Single swaps in a minibinder against a bacterial HTH LytTR-type domain-containing protein

An arginine stood out from a strand of the target, a bacterial HTH LytTR-type domain-containing protein, placing a positive charge among leucine, phenylalanine and isoleucine side chains. The rest of the site spread over strands and loops that mixed hydrophobic and charged residues. Variants of a 91-residue helical minibinder were compared against this surface. All structures and changes in binding described here came from computational prediction, and none was measured.

Target sequence: MKVSIRKITDREKEQVIIECVHITPEIEDIKAYASLKGTELSGITLEQLMIRFRLEDVYYFEALDEKVFAYTKEKVCQVKMRLYEVEEFYKAYHFVRCSKSVVLNLMLLDSISPALNGRFFAHMKNGEKVIISRQYAPELKRIVMGGERDEK

Starting binder sequence: MTDEERAREIIRQIEAAIAAGESVNAIFRLFNRLAPVARDKEQLRRAFPRLKQAAENYPDKDNRRLLLHAVIKFFVEQGHADEYMDELESR

In silico complex, binder last:
């Protein structure tokens, strides 16, 4: 696929245009990612204040006691989404399930390392280590190892 | 002030903040300040049971499980409390 960038001065005219013969699953993925760029979410802080934050600033979402929390650089806040909705809606922005309770942002992942019993640690750019469960590790390793092989 | 002295002071601040029922996000900010100076393995090993017990008695019942979870997660991330990995995954 040929890709080009045209610099403009009017932010309100920024756009992504995809020219294709057929709308393939790969084209739909590109469209979905572009649509999610700049997405903001609403959440409730643990002090019960309503705030807004950018999806791109979320390191991971975690389910605990039937609530879902977004972990950002500065705050932890509850969002009204279920974890499976987070996984489904934000997959195109590279949010990936890494355990029964966590969906992590691959765009903010630095590296992975082995942990006990077939687990791994996801080293996030904020310095946190998030557990990747045994059943989710093979898929995540494939995604990360494929990216490393392509860095040339 | 050394990283060990700074970490010791922040650990005491975390323990006091938990006991006082300060907000979970205020306590999280203290953990964020602790992480870059928490380099002494024995210091962390001794701190874990203290902070875990404090979190188990956190006055805000609605957020107690979240705080306890965060304490355990922090120490597992620092290379301590590896026996708690199964517990973190099952929550």
């Amino acid at each position: 696929m040929k890709v080009s960038i045209r610099k403009i001065t009017d932010r309100e005219k920024e756009q992504v245009i995809i020219e294709c013969v057929h709308i393939t699953p790969e084209i739909e993925d590109i469209k979905a990612y572009a649509s999610l760029k700049g997405t903001e979410l609403s959440g409730i802080t643990l002090e019960q204040l309503m705030i807004r934050f950018r999806l791109e600033d979320v390191y991971y979402f975690e389910a605990l006691d039937e609530k879902v929390f977004a972990y950002t650089k500065e705050k932890v806040c509850q969002v009204k989404m279920r974890l499976y909705e987070v996984e489904e809606f934000y997959k195109a922005y590279h949010f990936v399930r890494c355990s029964k309770s966590v969906v992590l942002n691959l765009m903010l992942l630095d590296s992975i390392s082995p942990a006990l019993n077939g687990r791994f640690f996801a080293h996030m750019k904020n310095g946190e280590k998030v557990i990747i469960s045994r059943q989710y590790a093979p898929e995540l390793k494939r995604i990360v190892m494929g990216g490393e092989r392509d860095e040339k | 002030m050394t990283d060990e002295e700074r970490a010791r002071e922040i650990i005491r601040q975390i323990e006091a903040a938990i006991a006082a029922g300060e907000s979970v996000n205020a306590i999280f900010r203290l953990f964020n300040r602790l992480a870059p100076v928490a380099r002494d393995k024995e210091q962390l090993r001794r701190a874990f049971p203290r902070l875990k017990q404090a979190a188990e008695n956190y006055p805000d019942k609605d957020n107690r499980r979240l705080l306890l979870h965060a304490v355990i997660k922090f120490f597992v991330e620092q290379g301590h409390a590896d026996e708690y990995m199964d517990e973190l995954e099952s929550r």

In the starting model, binder helix 5 lay over that arginine, target R119, and the nearby L116, F121 and I131. Helix 4 crossed target Y60, E62, L64 and D65, while the beginning of helix 2 met target L46, E47 and V76. Each trial made one swap in the incumbent, the best design up to that point, and was judged against it.

In trial 1, the predicted outcome of R91Q for engagement of the target was an improvement. The arginine at the binder's C-terminus had rested against target L64, whereas the glutamine found no steady partner in this model. Close by, binder L88 gained a backbone hydrogen bond with target S101. A shorter, neutral terminal residue may have let the end of helix 5 settle more favorably. The swap was carried forward.

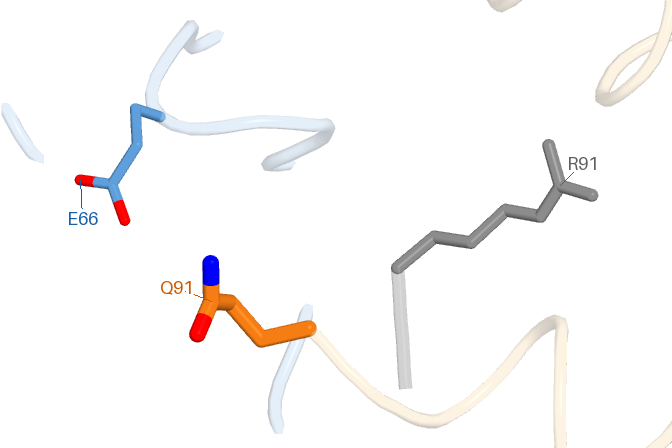
R91Q near target E66, with the old binder laid onto the new pose, the old side chain in gray, the new one in orange and the target residue in blue. Each close-up shows one of several predicted models, with close polar atoms joined by dashes; the text follows the consensus of the predictions, so the two can differ.

Taken on its own, E89I in trial 2 appeared to disfavor predicted binding. The helix 5 glutamate had formed a salt bridge with target R119 and a hydrogen bond with target S133, while lying against both and against target I131. Isoleucine kept the same neighbors but could make neither polar interaction, which suggested that filling the space was not enough here. The incumbent retained E89.

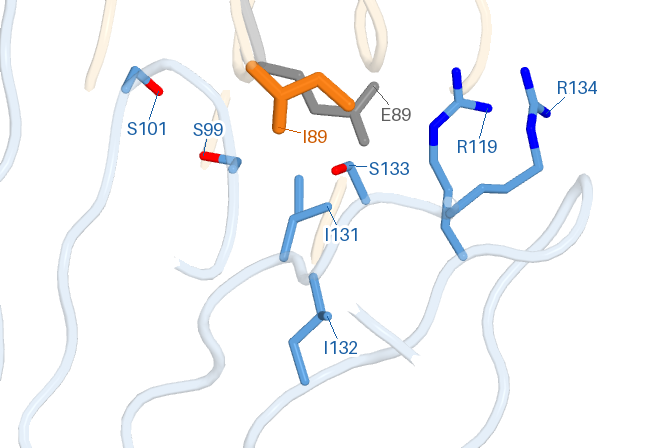
E89I among target residues including S101, R119, I131 and S133.

In trial 3, the A70I variant was predicted to perform far better against the target than the incumbent. The alanine in helix 4 had made no steady target contact, and the isoleucine only grazed target Y71 and V76. Helix 2 also gained contacts, with binder N25 now meeting target K75 and binder F28 meeting target E74 and K75. The light direct touch hardly accounted for so large a gain, so the bulkier hydrophobic side chain may also have helped to seat helix 2. This variant became the incumbent.

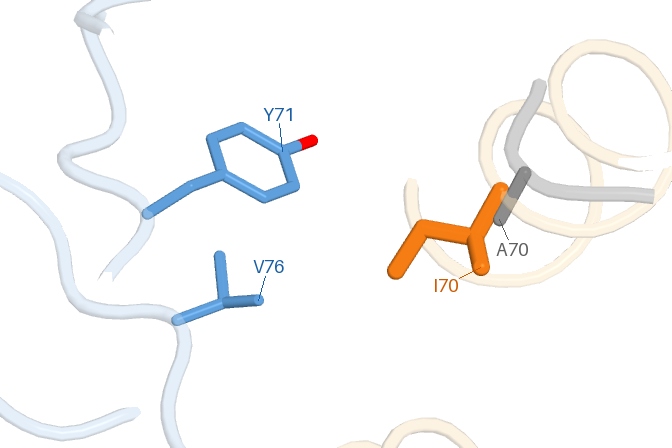
A70I with target Y71 and V76.

Trial 4 concerned K73R, for which modelled binding worsened. The helix 4 lysine had formed hydrogen bonds with target Y60 and Y71 and a salt bridge with target E62. Arginine preserved the salt bridge and the bond to Y60, and also leaned on that tyrosine, but lost the bond to Y71. The compact ammonium group of lysine probably suited this polar cluster better than a broad, flat guanidinium of the same charge. The swap was discarded.

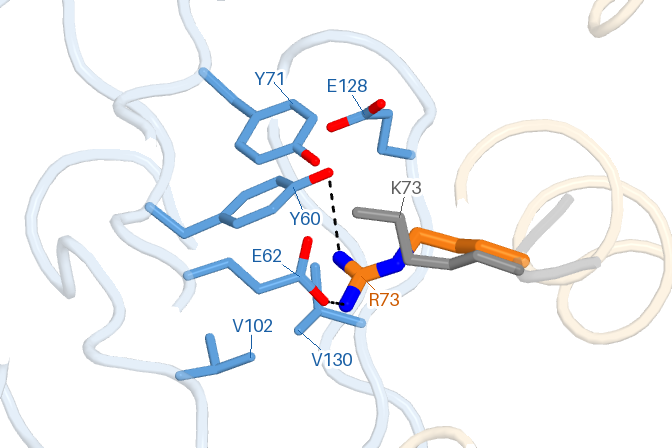
K73R with target Y60, E62, Y71 and nearby residues.

The M85E variant of trial 5 was predicted to bind worse and was dropped. In the incumbent, this helix 5 methionine lay against target R119 and F121. Glutamate left both and touched target I131 instead, forming no salt bridge with the arginine despite its opposite charge. The position seemed to call for a flexible nonpolar side chain beside the aromatic ring, where a carboxylate would be costly to strip of water.

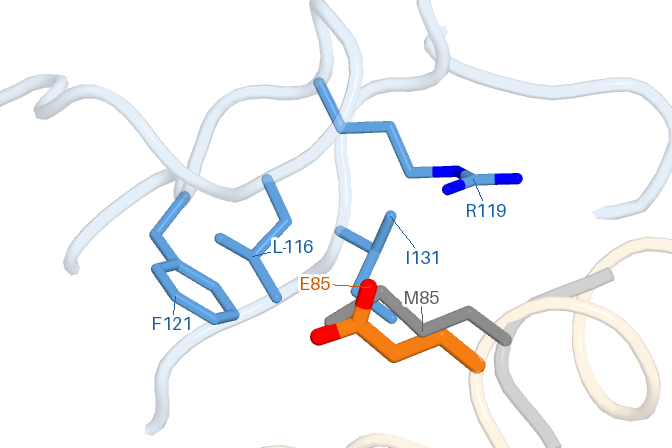
M85E with target L116, R119, F121 and I131.

In trial 6, the L66E form of the binder was computed to grip the target less tightly. The helix 4 leucine had nestled among target L46, L64 and F69. Glutamate still reached L46 and F69 and formed a salt bridge with target K67, but it lost L64, and binder R65 stopped packing against target L64 and D65. New contacts appeared from binder S23 and V24 to target E47, and from binder N63 to the backbone of target L46. These apparently did not offset placing a charge in a hydrophobic patch, and L66 stayed.

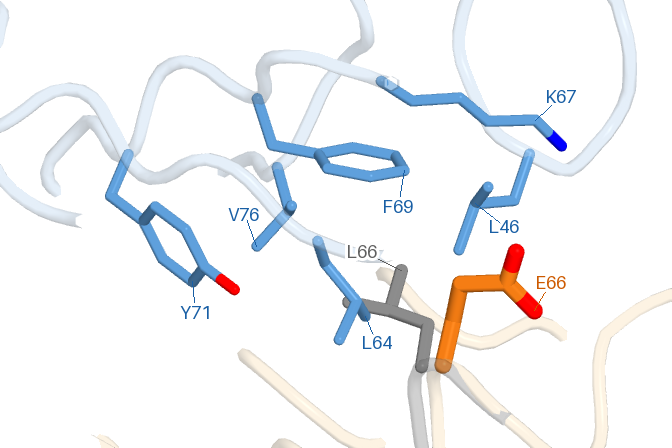
L66E among target residues including L46, L64, K67 and F69.

The predicted outcome of E89D in trial 7 was essentially no change. Aspartate kept the salt bridge with target R119 and the hydrogen bond with target S133, although it no longer reached target I131. Binder M85 gained contact with target L116, while binder L88 lost its bond to target S101 and binder Q91 lost a contact with target L64 that it made in the incumbent. Set beside the isoleucine result, this suggested that the carboxylate mattered more than side-chain length. The incumbent was unchanged.

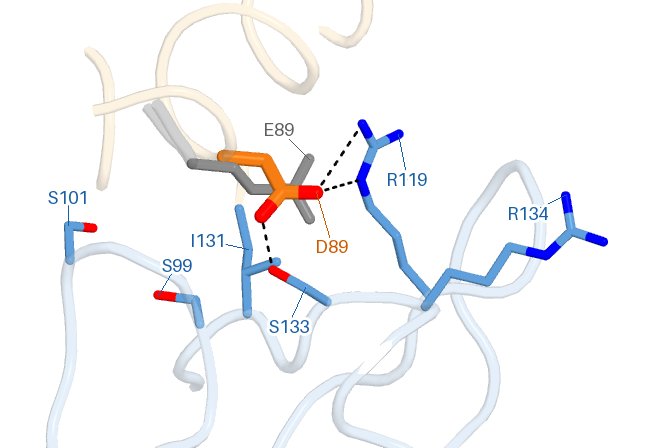
E89D with target S101, R119, I131, S133 and nearby residues.

Considered alone, E89R in trial 8 appeared to weaken modelled binding. The swap replaced the salt bridge to target R119 with a close approach of like charges. The new arginine touched target S133 without hydrogen bonding to it, and the backbone bond between binder L88 and target S101 disappeared. Together, the swaps at position 89 pointed to a preference for an acid, since aspartate was tolerated while the nonpolar and basic replacements were not. Glutamate remained in place.

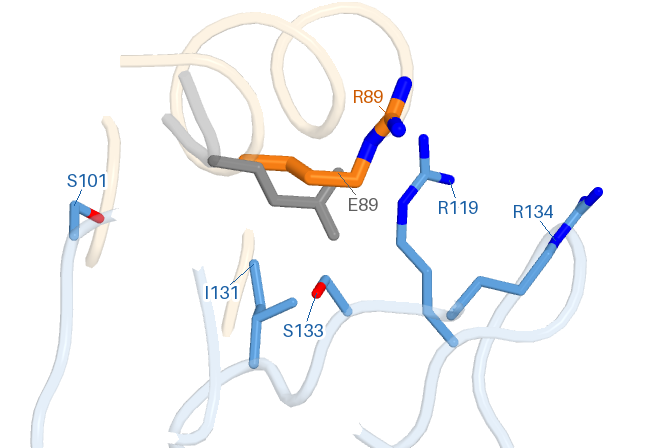
E89R with target S101, R119, I131, S133 and R134.

Against the target, the D82T variant of trial 9 was predicted to perform on par with the incumbent. Aspartate and threonine at this helix 5 position both rested on target L116. A leucine offers no partner for a charge, so either small side chain could plausibly supply the contact. The swap was not adopted.

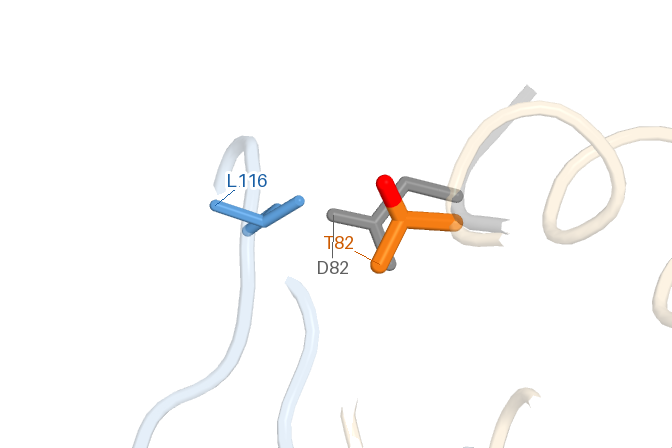
D82T with target L116.

Trial 10 concerned A35R, for which modelled binding improved. The alanine in helix 2 had no steady contact with the target, whereas the much longer arginine reached target G127 and E128. Attraction to the acidic E128 may have contributed, but no salt bridge was seen, and the simplest reading was that the added reach widened the interface. The swap joined R91Q+A70I in the incumbent.

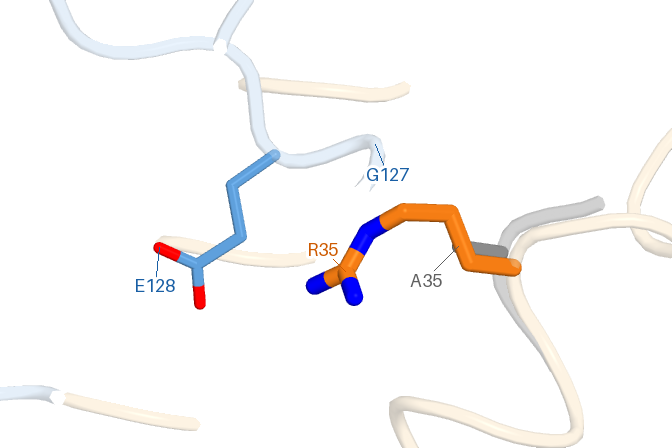
A35R with target G127 and E128.

The N63Q variant of trial 11 brought neither gain nor loss in predicted binding. The asparagine, in the binder loop before helix 4, had only brushed target L46. Glutamine, longer by a methylene group, lay more fully against it. Closer contact between a polar amide and a leucine seemed to be worth little, and N63 was retained.

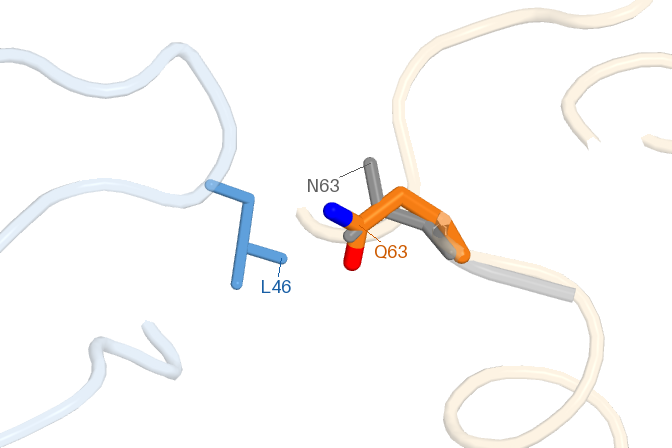
N63Q with target L46.

In trial 12, the D86Q form of the binder was computed to hold the target about as tightly as the incumbent. The helix 5 aspartate had formed a salt bridge with target R119, which the neutral glutamine scarcely reached. This bridge appeared dispensable, perhaps because binder E89 was still available to pair with the same arginine. The swap was not carried forward.

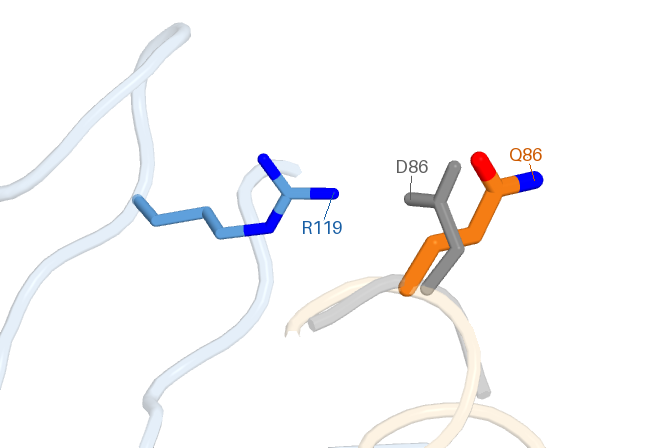
D86Q with target R119.

For R65Y in trial 13, the predicted outcome was no appreciable change in engagement. The helix 4 arginine had lain against target L64 and D65 and formed a salt bridge with the latter. Tyrosine covered the same residues without the charge pairing. Either the bridge contributed little, as is common for ion pairs open to water, or the ring made up for it. The incumbent kept R65.

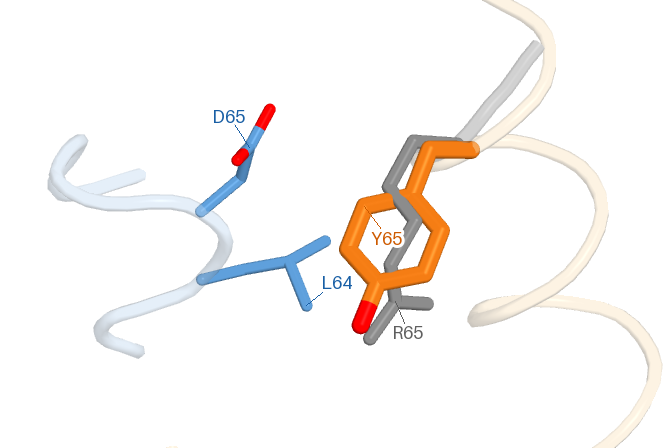
R65Y with target L64 and D65.

Taken on its own, H69S in trial 14 appeared neutral for predicted binding. The helix 4 histidine had hydrogen bonded to target E62 and pressed against E62 and L64, both of which serine only skimmed. Binder K73 also lost its bond to target Y60. Meanwhile, binder L66 met target V76, binder V76 met target F121, and binder Q91 formed a hydrogen bond with target E62. These gains may have balanced the losses. The incumbent stood.

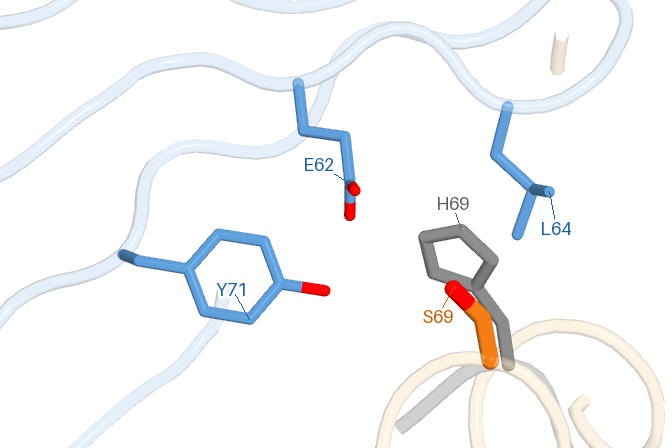
H69S with target E62, L64 and Y71.

In trial 15, the R65Q variant performed level with the incumbent in the predictions. Glutamine gave up the salt bridge to target D65 and made only glancing contact with target L64 and D65. Because tyrosine and glutamine were both tolerated, neither charge nor close packing seemed essential at binder position 65. The swap was set aside.

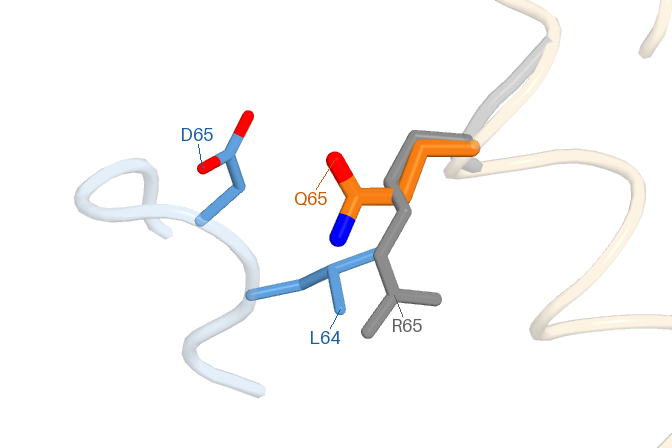
R65Q with target L64 and D65.

Trial 16 concerned S90Q, for which modelled binding held. Neither serine nor glutamine, at the end of binder helix 5, made a lasting contact with the target. An exchange of uncharged polar residues there presumably left the interface undisturbed, and S90 was kept.

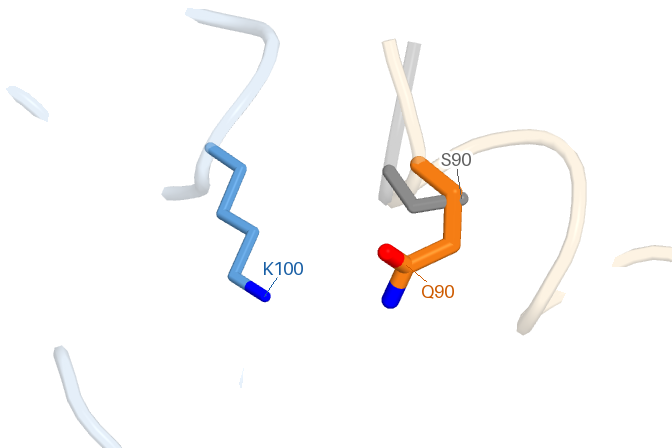
S90Q with target K100.

The best design overall was the incumbent established in trial 10, which carried A35R+A70I+R91Q. It was predicted to bind far better than the starting design, and its interface was modelled with confidence.

Final binder sequence: MTDEERAREIIRQIEAAIAAGESVNAIFRLFNRLRPVARDKEQLRRAFPRLKQAAENYPDKDNRRLLLHIVIKFFVEQGHADEYMDELESQ

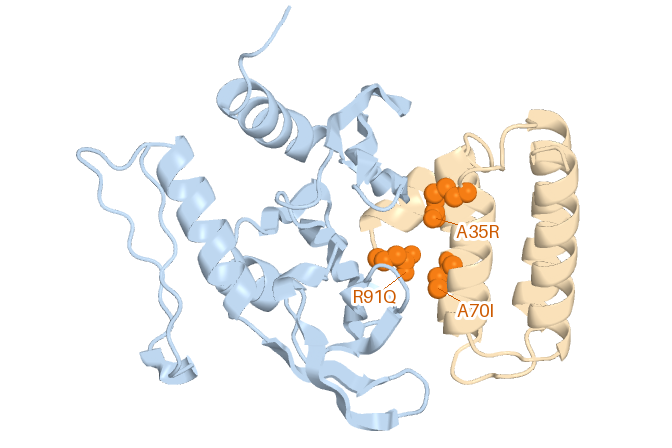
The whole final complex, with the target in pale blue, the binder in pale orange and the side chains changed by A35R+A70I+R91Q as orange spheres.

Overall, the predictions favored a binder that combined hydrophobic packing with a few well-placed charges. On helix 4, they favored leucine at 66 against target L46, L64 and F69, lysine at 73 among target Y60, E62 and Y71, and isoleucine over alanine at 70, the largest single gain. On helix 5, they favored nonpolar methionine at 85 beside target F121 and an acid of either length at 89 facing target R119 and S133. Helix 2 met target K75 and V76 through N25 and F28, which were not varied, and benefited from a long arginine at 35. Glutamine was preferred to arginine at the C-terminus, while binder positions 63, 65, 69, 82, 86 and 90 tolerated the swaps tried without improving. The changes to avoid, according to the predictions, were glutamate at the hydrophobic positions 66 and 85, arginine in place of lysine at 73, and a nonpolar or positive side chain at 89.